# Substitutions in a nanobody against COX assembly mitochondrial protein

The target is COX assembly mitochondrial protein from Pentapetalae, possibly a single domain of it, and the binder is a nanobody. Residues are numbered sequentially along each chain shown.

Target sequence: MDARGCERLHRALIECHRRVPSDLARASACRHLNSALAQCLVSEVCPDESEAVRSLCASGGTDLKRSQCRQAQLDLSVCLASHQRD

Starting design: QVQLVESGGGLVQAGGSLRLSCAASGSISDMLGAGWYRQAPGKQRELVAVILDGTKTVYADSVEGRSTISSDNAKNTVYLQLSSLKPEDTAVYYCNALAPEVELTPLLANYWGQGTQVTVSS

The predicted pose of the binder on its target:
């Protein structure tokens, strides 16, 4: 996913917020765009960790697969938490 | 702008329990994840537990079976229940939340609280 794709989603979300008159209604009405932008940004910031979650958590079933998915989710969480300076 | 405020830390005897709370103020409503990290003196910050998409809970091995992370959407608050506490759990515990920024440049924002001290005496 490239940076221009995330920019388009960001603009679409801003437009959704402009069309919806209240903060409360925006949370519901624009939720899909917010999710899409968030996923785009996650893939940009932590691409390898994002791919691991996608591949390892796509199928359920065995204890091994659930363990690998859990570890991938932890790794992504740590990557995202360490990426941004506060 | 969003602030996270931790509470519930303190001094407790080994074997005891504490519930930590992290209340979000401001307009953080579409969090991708929230969680708890801890840092003991001289050590690197480590993940304790995270809640993903508001429902999926994941725990570090060091606290599995002794901790429960949960959320209350109505109060915009995330909880960490710690039980069977050990001196090794002594640390500053930090709340973390991850959300997209809408009104600024397109980026993911990490919000961190100021931390709450947990001290477990033997």
């Amino acid at each position: 996913m490239d940076a221009r794709g995330c920019e388009r989603l960001h603009r679409a979300l801003i437009e959704c917020h402009r069309r919806v008159p209240s903060d409360l209604a925006r949370a519901s009405a624009c939720r899909h765009l917010n999710s899409a932008l968030a996923q785009c940004l996650v893939s940009e910031v932590c691409p390898d960790e994002s791919e691991a979650v996608r591949s390892l958590c796509a199928s359920g079933g065995t204890d091994l697969k659930r363990s690998q998915c859990r570890q991938a989710q932890l790794d992504l969480s740590v990557c995202l938490a360490s990426h941004q300076r506060d | 702008q969003v602030q996270l405020v931790e509470s519930g830390g303190g001094l407790v005897q080994a074997g005891g329990s504490l519930r930590l709370s992290c209340a979000a103020s401001g307009s953080i409503s579409d969090m991708l994840g929230a969680g708890w990290y801890r840092q003991a003196p001289g050590k690197q910050r480590e993940l304790v537990a995270v809640i993903l998409d508001g429902t999926k809970t994941v725990y570090a091995d060091s606290v599995e079976g002794r901790s429960t992370i949960s959320s209350d959407n109505a109060k915009n608050t995330v909880y960490l229940q710690l039980s069977s506490l050990k001196p090794e759990d002594t640390a500053v515990y930090y709340c973390n939340a991850l959300a997209p920024e809408v009104e600024l440049t397109p980026l993911l924002a990490n919000y961190w609280g100021q931390g709450t001290q947990v001290t477990v005496s033997s």

The structures and the direction of every binding change described here were computed, and no measurement has confirmed them.

## Step 1: P106R

The substitution P106R replaced a compact proline in the binder's CDR3 with a long, positively charged arginine. Its predicted effect was negative, so the starting design remained the best design so far. There, Pro106 rested against His10 of the target. The variant's complex was not modelled with confidence, so its new contacts cannot be read. A long charged chain may have suited this spot poorly in the starting sequence.

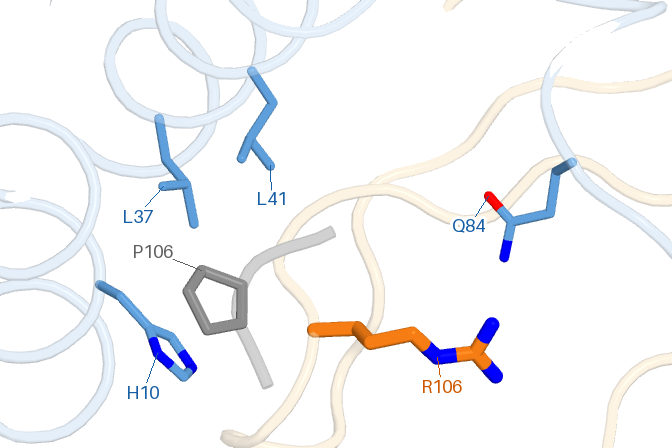
Close-up of P106R laid onto the earlier design's pose, with the old side chain gray, the new one orange and target residues His10, Leu37, Leu41 and Gln84 blue. Throughout, dashed lines are the polar contacts of just the one model drawn; the text counts only contacts that most of the models share.

## Step 2: L52I

L52I exchanged two oily side chains of equal size in CDR2. It was predicted to be neutral, and the starting design was kept. Leu52 had made only light contact with the target's Gln73 and Ser77, and Ile52 held no lasting contact. Elsewhere, the binder's Asn110 side chain gained a hydrogen bond to the backbone of His83, while the backbone of Leu108 lost one to Gln84. The close similarity of leucine and isoleucine probably explains the small effect.

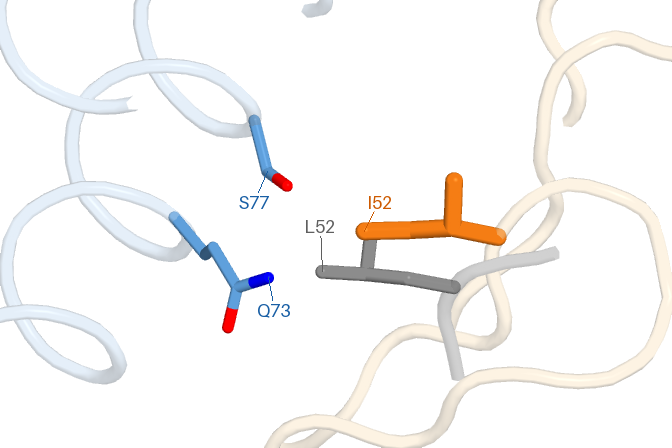
Close-up of L52I beside target residues Gln73 and Ser77.

## Step 3: N110S

N110S shortened a polar side chain near the end of CDR3. The variant came out behind in the prediction, and the starting design stayed in place. Asn110 had used its side chain to hydrogen-bond to the backbone of the target's Leu80, and it also lay against Ala81 and Gln84. The serine variant gave no reliable model of the complex. Serine is smaller and lacks the amide group, so it was probably less able to fill this role.

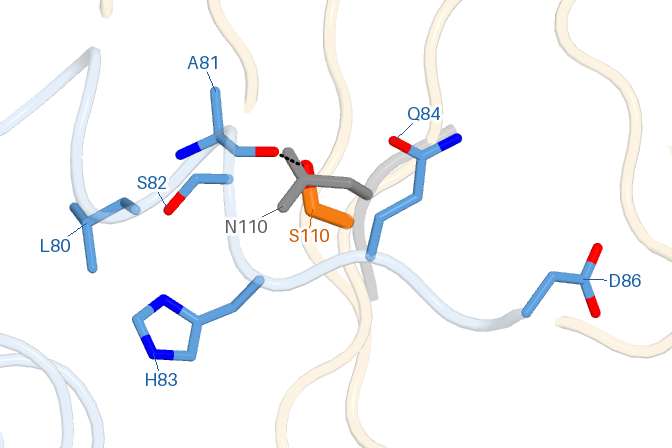
Close-up of N110S, with target residues Leu80, Ala81, Ser82, His83, Gln84 and Asp86.

## Step 4: S29L, V58P and A109I

This step combined S29L in CDR1, V58P in CDR2 and A109I in CDR3. Together they were predicted to be deleterious, and the starting design was kept. Val58 had been the main contact of the three, lying against the target's Arg70, Gln73 and Leu74. Ser29 and Ala109 only grazed Ala27 and Gln84. The new complex could not be placed confidently. Proline's rigidity may have disturbed CDR2, but nothing here separates the three substitutions.

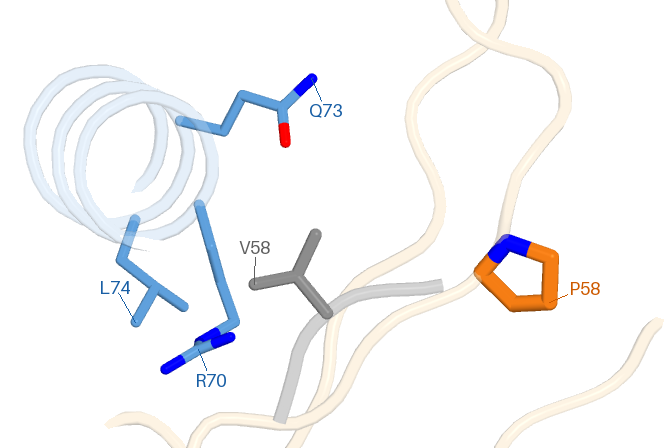
Close-up of V58P laid onto the earlier design's pose, with target residues Arg70, Gln73 and Leu74.

## Step 5: T105L

T105L put a larger, oily side chain in place of a small polar one in CDR3. It was expected to hurt binding, and the starting design remained the best design so far. Thr105 had only a slight contact with His10 of the target, and the leucine variant yielded no trustworthy pose. So little contact was at stake that the interface does not explain the result.

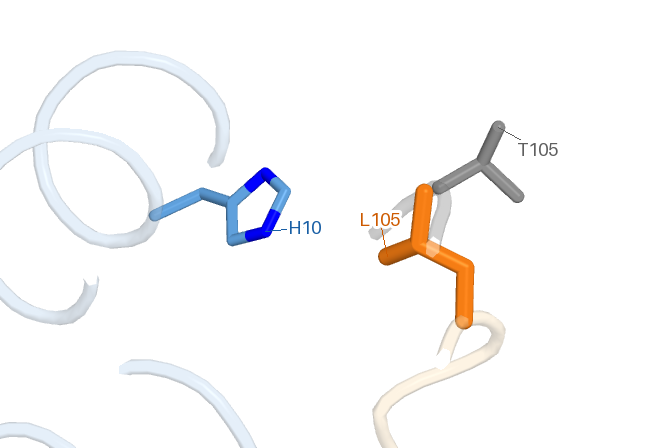
Close-up of T105L near target residue His10.

## Step 6: L107S

L107S did the reverse, replacing an oily CDR3 side chain with a small polar one. Its predicted effect was positive, and the variant became the best design so far. Leu107 had sat loosely near the target's Leu41 and Gln84, and Ser107 kept only the light touch on Leu41. Around it, the binder's Pro106 came to rest against Leu37 and Leu41, and the Asn110 side chain gained a hydrogen bond to the backbone of His83. The backbone bond from Leu108 to Gln84 was lost. The smaller serine may have let its neighbors settle closer to the target.

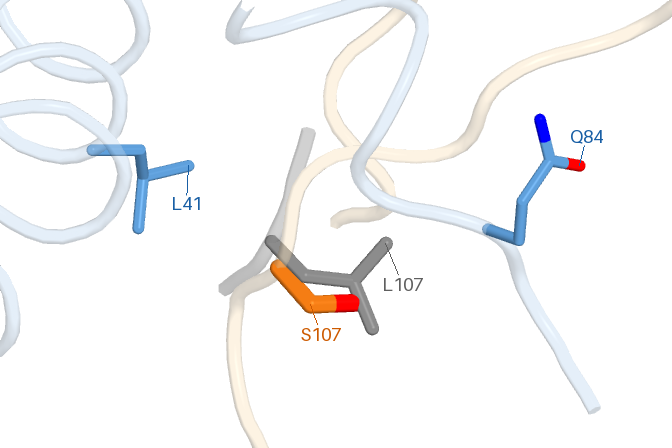
Close-up of L107S, with target residues Leu41 and Gln84.

## Step 7: L32V, V58T and Y59F

Three substitutions were made here: L32V in CDR1, with V58T and Y59F in CDR2. The set was predicted to be deleterious, so the design carrying Ser107 was kept. Val32 still lay against the target's Ala38, as Leu32 had, and residue 59 stayed at the edge of Leu74. Thr58 kept Leu74 but lost the contact Val58 had made with Gln73, and Pro106 lost Leu37. Threonine is more polar than valine, which may have weakened this oily contact, though the step cannot assign the blame.

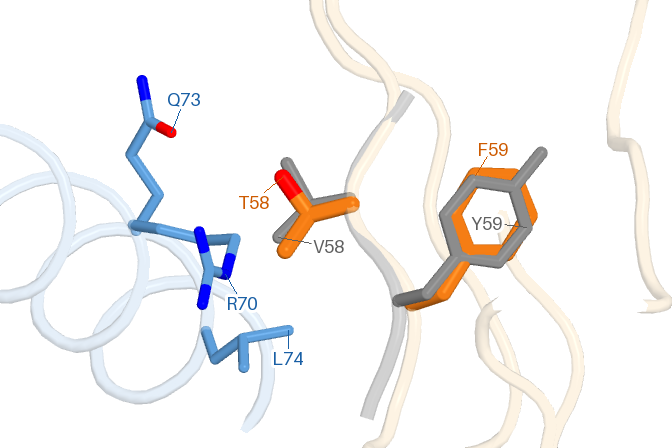
Close-up of V58T and Y59F, with target residues Arg70, Gln73 and Leu74.

## Step 8: N110S

N110S was now made in the design carrying Ser107. It again came out behind in the prediction, and that design was retained. Asn110 had hydrogen-bonded through its side chain to the backbones of the target's Leu80 and His83, and Ser110 bonded only to that of Ala81. Both residues lay against Ala81. New contacts appeared from the binder's Asp30 to Asn34, and from Asn96 and Trp112 to Ala81. These evidently did not make up for the change, perhaps because the shorter serine replaced two bonds with one.

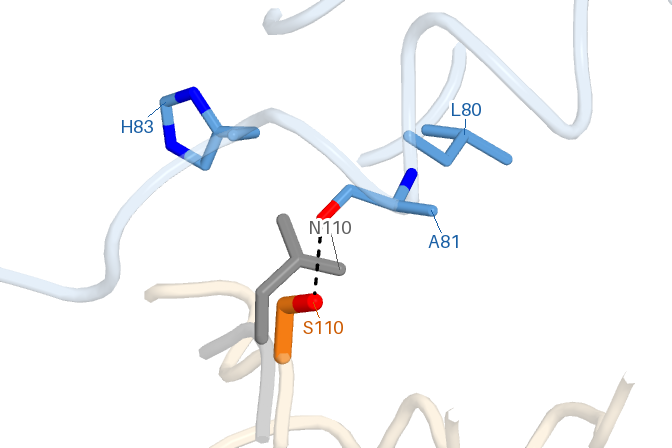
Close-up of N110S in the design carrying Ser107, with target residues Leu80, Ala81 and His83.

## Step 9: L104Q, L108F and A109D

L104Q, L108F and A109D all fell in CDR3. The combination was expected to hurt, and the best design so far did not change. Asp109 formed a salt bridge with the target's Arg85, where Ala109 had only rested against it. Phe108 kept Leu41 and Val45, gave up Val42 and reached Leu80 and His83. Gln104 lost a faint contact with His10.

Other parts of the loop shifted too. Val102 lost its backbone hydrogen bond to His10 and its contact with Leu13, and Pro106 exchanged Leu37 for Cys6. Glu101 reached Arg85, and Asp53 bonded to Ser35. The new charge pair may have cost more in displaced oily contacts than it returned, but the three effects cannot be separated.

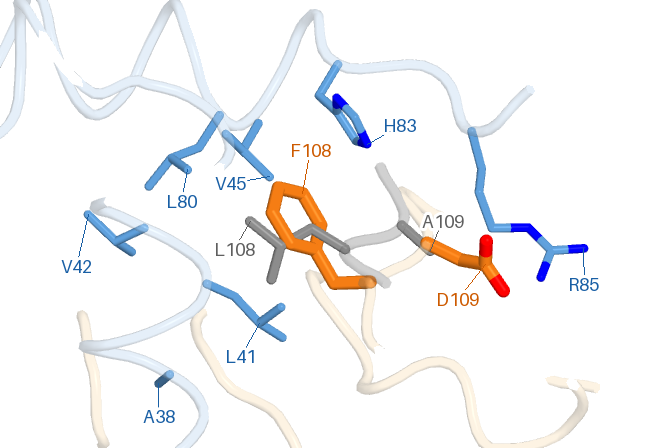
Close-up of L108F and A109D, with target residues Ala38, Leu41, Val42, Val45, Leu80, His83 and Arg85.

## Step 10: Y111L

Y111L removed an aromatic ring at the end of CDR3. It was predicted to be strongly deleterious, and the design with Ser107 was kept. Tyr111 had only brushed the target's Arg85, and the leucine variant could not be modelled confidently. That slight contact does not account for so large a drop. The ring may matter more within the binder itself.

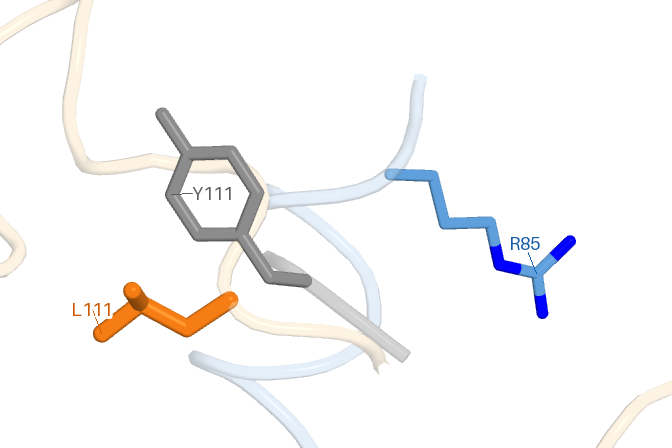
Close-up of Y111L near target residue Arg85.

## Step 11: G33T

G33T gave a side chain to a CDR1 position that had none. It came out ahead in the prediction and became the best design so far, now carrying Thr33 and Ser107. Neither Gly33 nor Thr33 held a lasting contact with the target, and no other contact changed. The interface therefore offers no explanation.

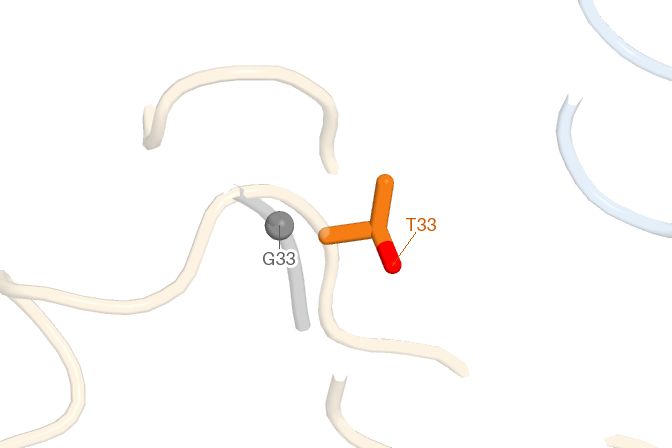
Close-up of G33T, where no target residue is close enough to be drawn.

## Step 12: V58L, E103Y and P106R

This step joined V58L in CDR2 with E103Y and P106R in CDR3. The set was predicted to be beneficial, and all three substitutions were carried forward. Leu58 kept Val58's contacts with the target's Arg70, Gln73 and Leu74. Tyr103 kept the backbone hydrogen bond to His10 that Glu103 had made, and its side chain added Leu13, Ile14 and His17. Arg106 kept His10, Leu37 and Leu41 and gained a salt bridge with Glu7.

Nearby, Lys56 bonded to Gln73, and Val102 reached Ala38 and Leu41, while Leu108 lost Val45. Aromatic contact and opposite charges plausibly helped, but no single substitution can take the credit. P106R alone had been predicted to hurt the starting design.

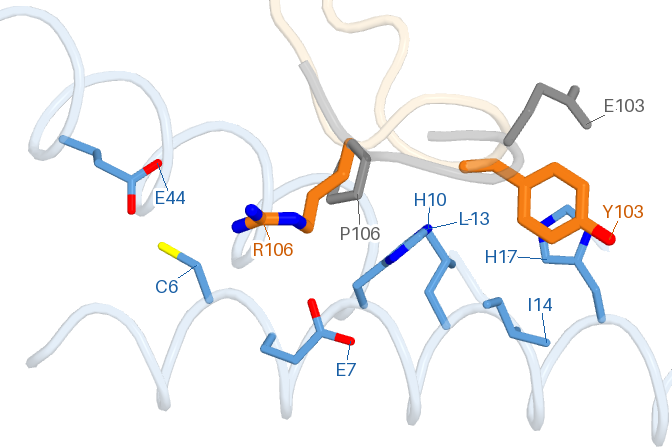
Close-up of P106R and E103Y, with target residues Cys6, Glu7, His10, Leu13, Ile14, His17 and Glu44.

## Step 13: N110S

N110S was tried in this newer background. The predicted effect was negative once more, and the best design so far was unchanged. Asn110's side chain had hydrogen-bonded to the backbones of the target's Leu80, Ala81 and His83, whereas Ser110 kept only the bond to Ala81. Both lay against Ala81. The smaller side chain probably could not sustain the wider set of bonds.

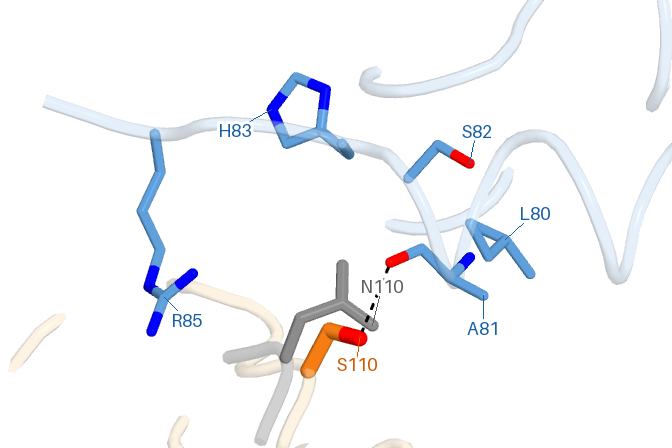
Close-up of N110S in the design carrying Tyr103 and Arg106, with target residues Leu80, Ala81, Ser82, His83 and Arg85.

## Step 14: N110E

N110E placed a longer, negatively charged side chain at the same position. It was predicted to be strongly deleterious, and Asn110 was kept. The same three backbone bonds and the contact with Ala81 were at stake, and the glutamate complex gave no dependable pose. The added charge and length probably suited this spot poorly.

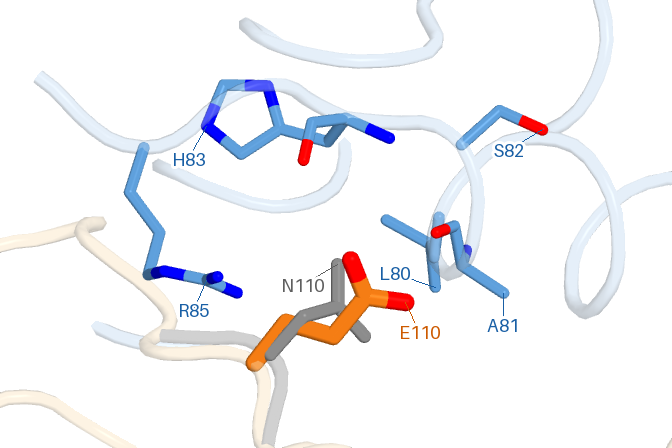
Close-up of N110E laid onto the earlier design's pose, with target residues Leu80, Ala81, Ser82, His83 and Arg85.

## Step 15: S107L, A109N and N110S

S107L, A109N and N110S were combined in CDR3. The set fell far behind in the prediction, and the best design so far stood. Leu107 moved from the edge of the target's Leu41 to lie against Arg85, and Asn109 stayed at the edge of Arg85. Ser110 again kept only the Ala81 backbone bond. Asn96 and Trp112 gained contacts with Ala81, while Val102 lost Ala38 and Tyr103 lost Leu13. The loss of Asn110's bonds probably contributed, but the shares are unknown.

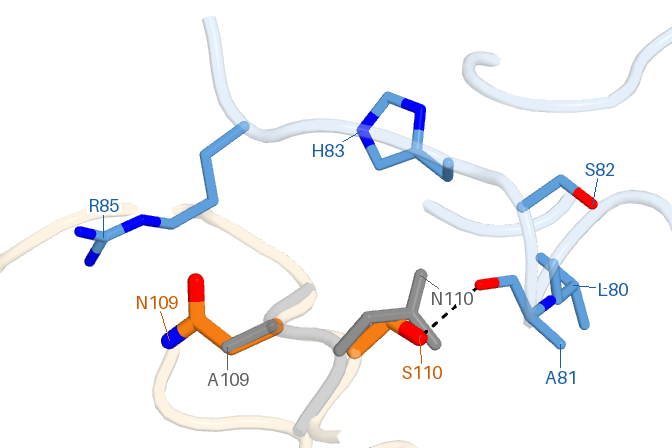
Close-up of N110S and A109N, with target residues Leu80, Ala81, Ser82, His83 and Arg85.

## Step 16: L52I

L52I returned in the newer background. It was again predicted to make almost no difference, and Leu52 was kept. Leu52 lay against the target's Gln73, while Ile52 touched Gln73 and Ser77 only lightly. Two such similar oily side chains seem interchangeable here.

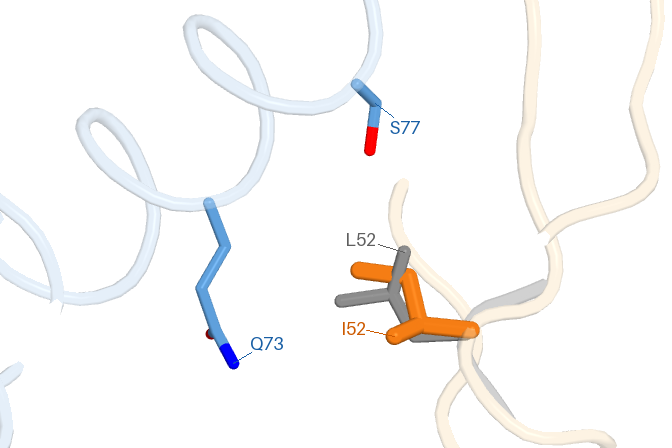
Close-up of L52I in the design carrying Leu58, with target residues Gln73 and Ser77.

## Step 17: L52I, S107L and N110S

L52I, S107L and N110S were made together. The combination was predicted to be deleterious, and the best design so far was kept. Ile52 made the same light contacts as before, and Leu107 hovered near the target's Leu41, Arg85 and Asp86. Ser110 retained one backbone bond, to Ala81, in place of three. New contacts from Asn96 and Trp112 to Ala81 did not offset the change. The shortened side chain at 110 is a likely contributor, since N110S alone was also predicted to hurt.

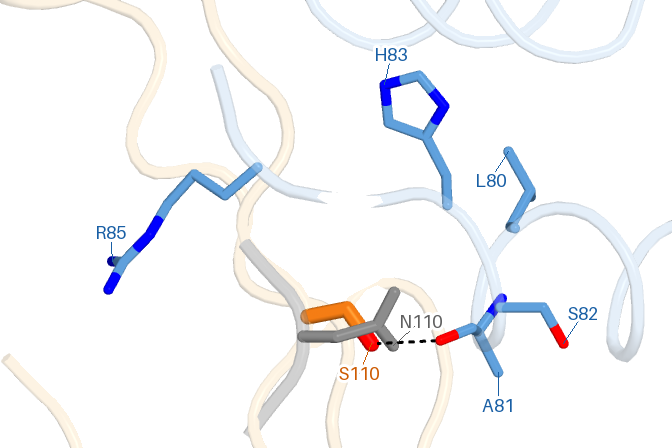
Close-up of N110S made together with L52I and S107L, with target residues Leu80, Ala81, Ser82, His83 and Arg85.

The overall best was therefore the design from step 12, carrying G33T, V58L, E103Y, P106R and L107S. It was predicted to bind far better than the starting design.

Final design: QVQLVESGGGLVQAGGSLRLSCAASGSISDMLTAGWYRQAPGKQRELVAVILDGTKTLYADSVEGRSTISSDNAKNTVYLQLSSLKPEDTAVYYCNALAPEVYLTRSLANYWGQGTQVTVSS

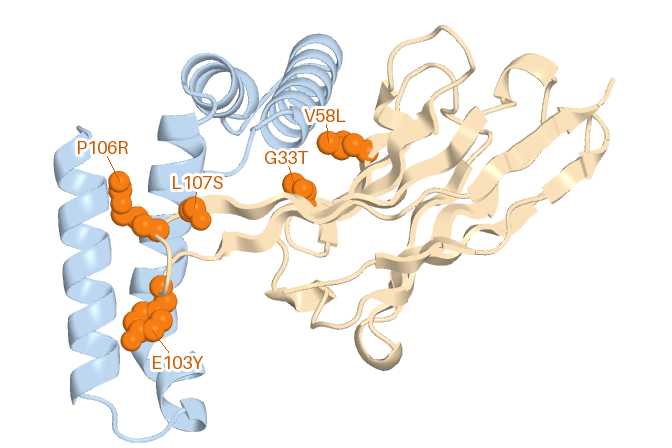
The whole final complex, with the target pale blue, the binder pale orange and the side chains that differ from the start shown as orange spheres.

## What this target wants from a binder

The predictions favor a CDR3 that lays oily and aromatic side chains along the target's helices. In the final model, Val102 and Leu108 covered Leu37, Ala38, Leu41 and Val42, and Tyr103 covered Leu13, Ile14 and His17. Arg106 added a charge partner for Glu7. Tyr103 and Arg106 arrived together with Leu58, so their separate values are unknown, and arginine at 106 was not favored alone in the starting design.

The clearest lesson is at position 110. An asparagine there, bonding to the backbone around Leu80 to His83, was favored over serine in every background tried, and over glutamate by a wide margin. At 107, a small polar serine was favored over leucine. Tyr111 and Thr105 were best left alone, although their contacts do not show why.

In CDR2, an oily side chain at 58 suits Arg70, Gln73 and Leu74. Proline and threonine there appeared only in losing combinations, so the case against them is suggestive. Leucine and isoleucine were equivalent at 52. In CDR1, threonine was favored over glycine at 33 for reasons the interface does not reveal. A new salt bridge, as with Asp109 and Arg85, was no guarantee of a gain when oily contacts shifted alongside it.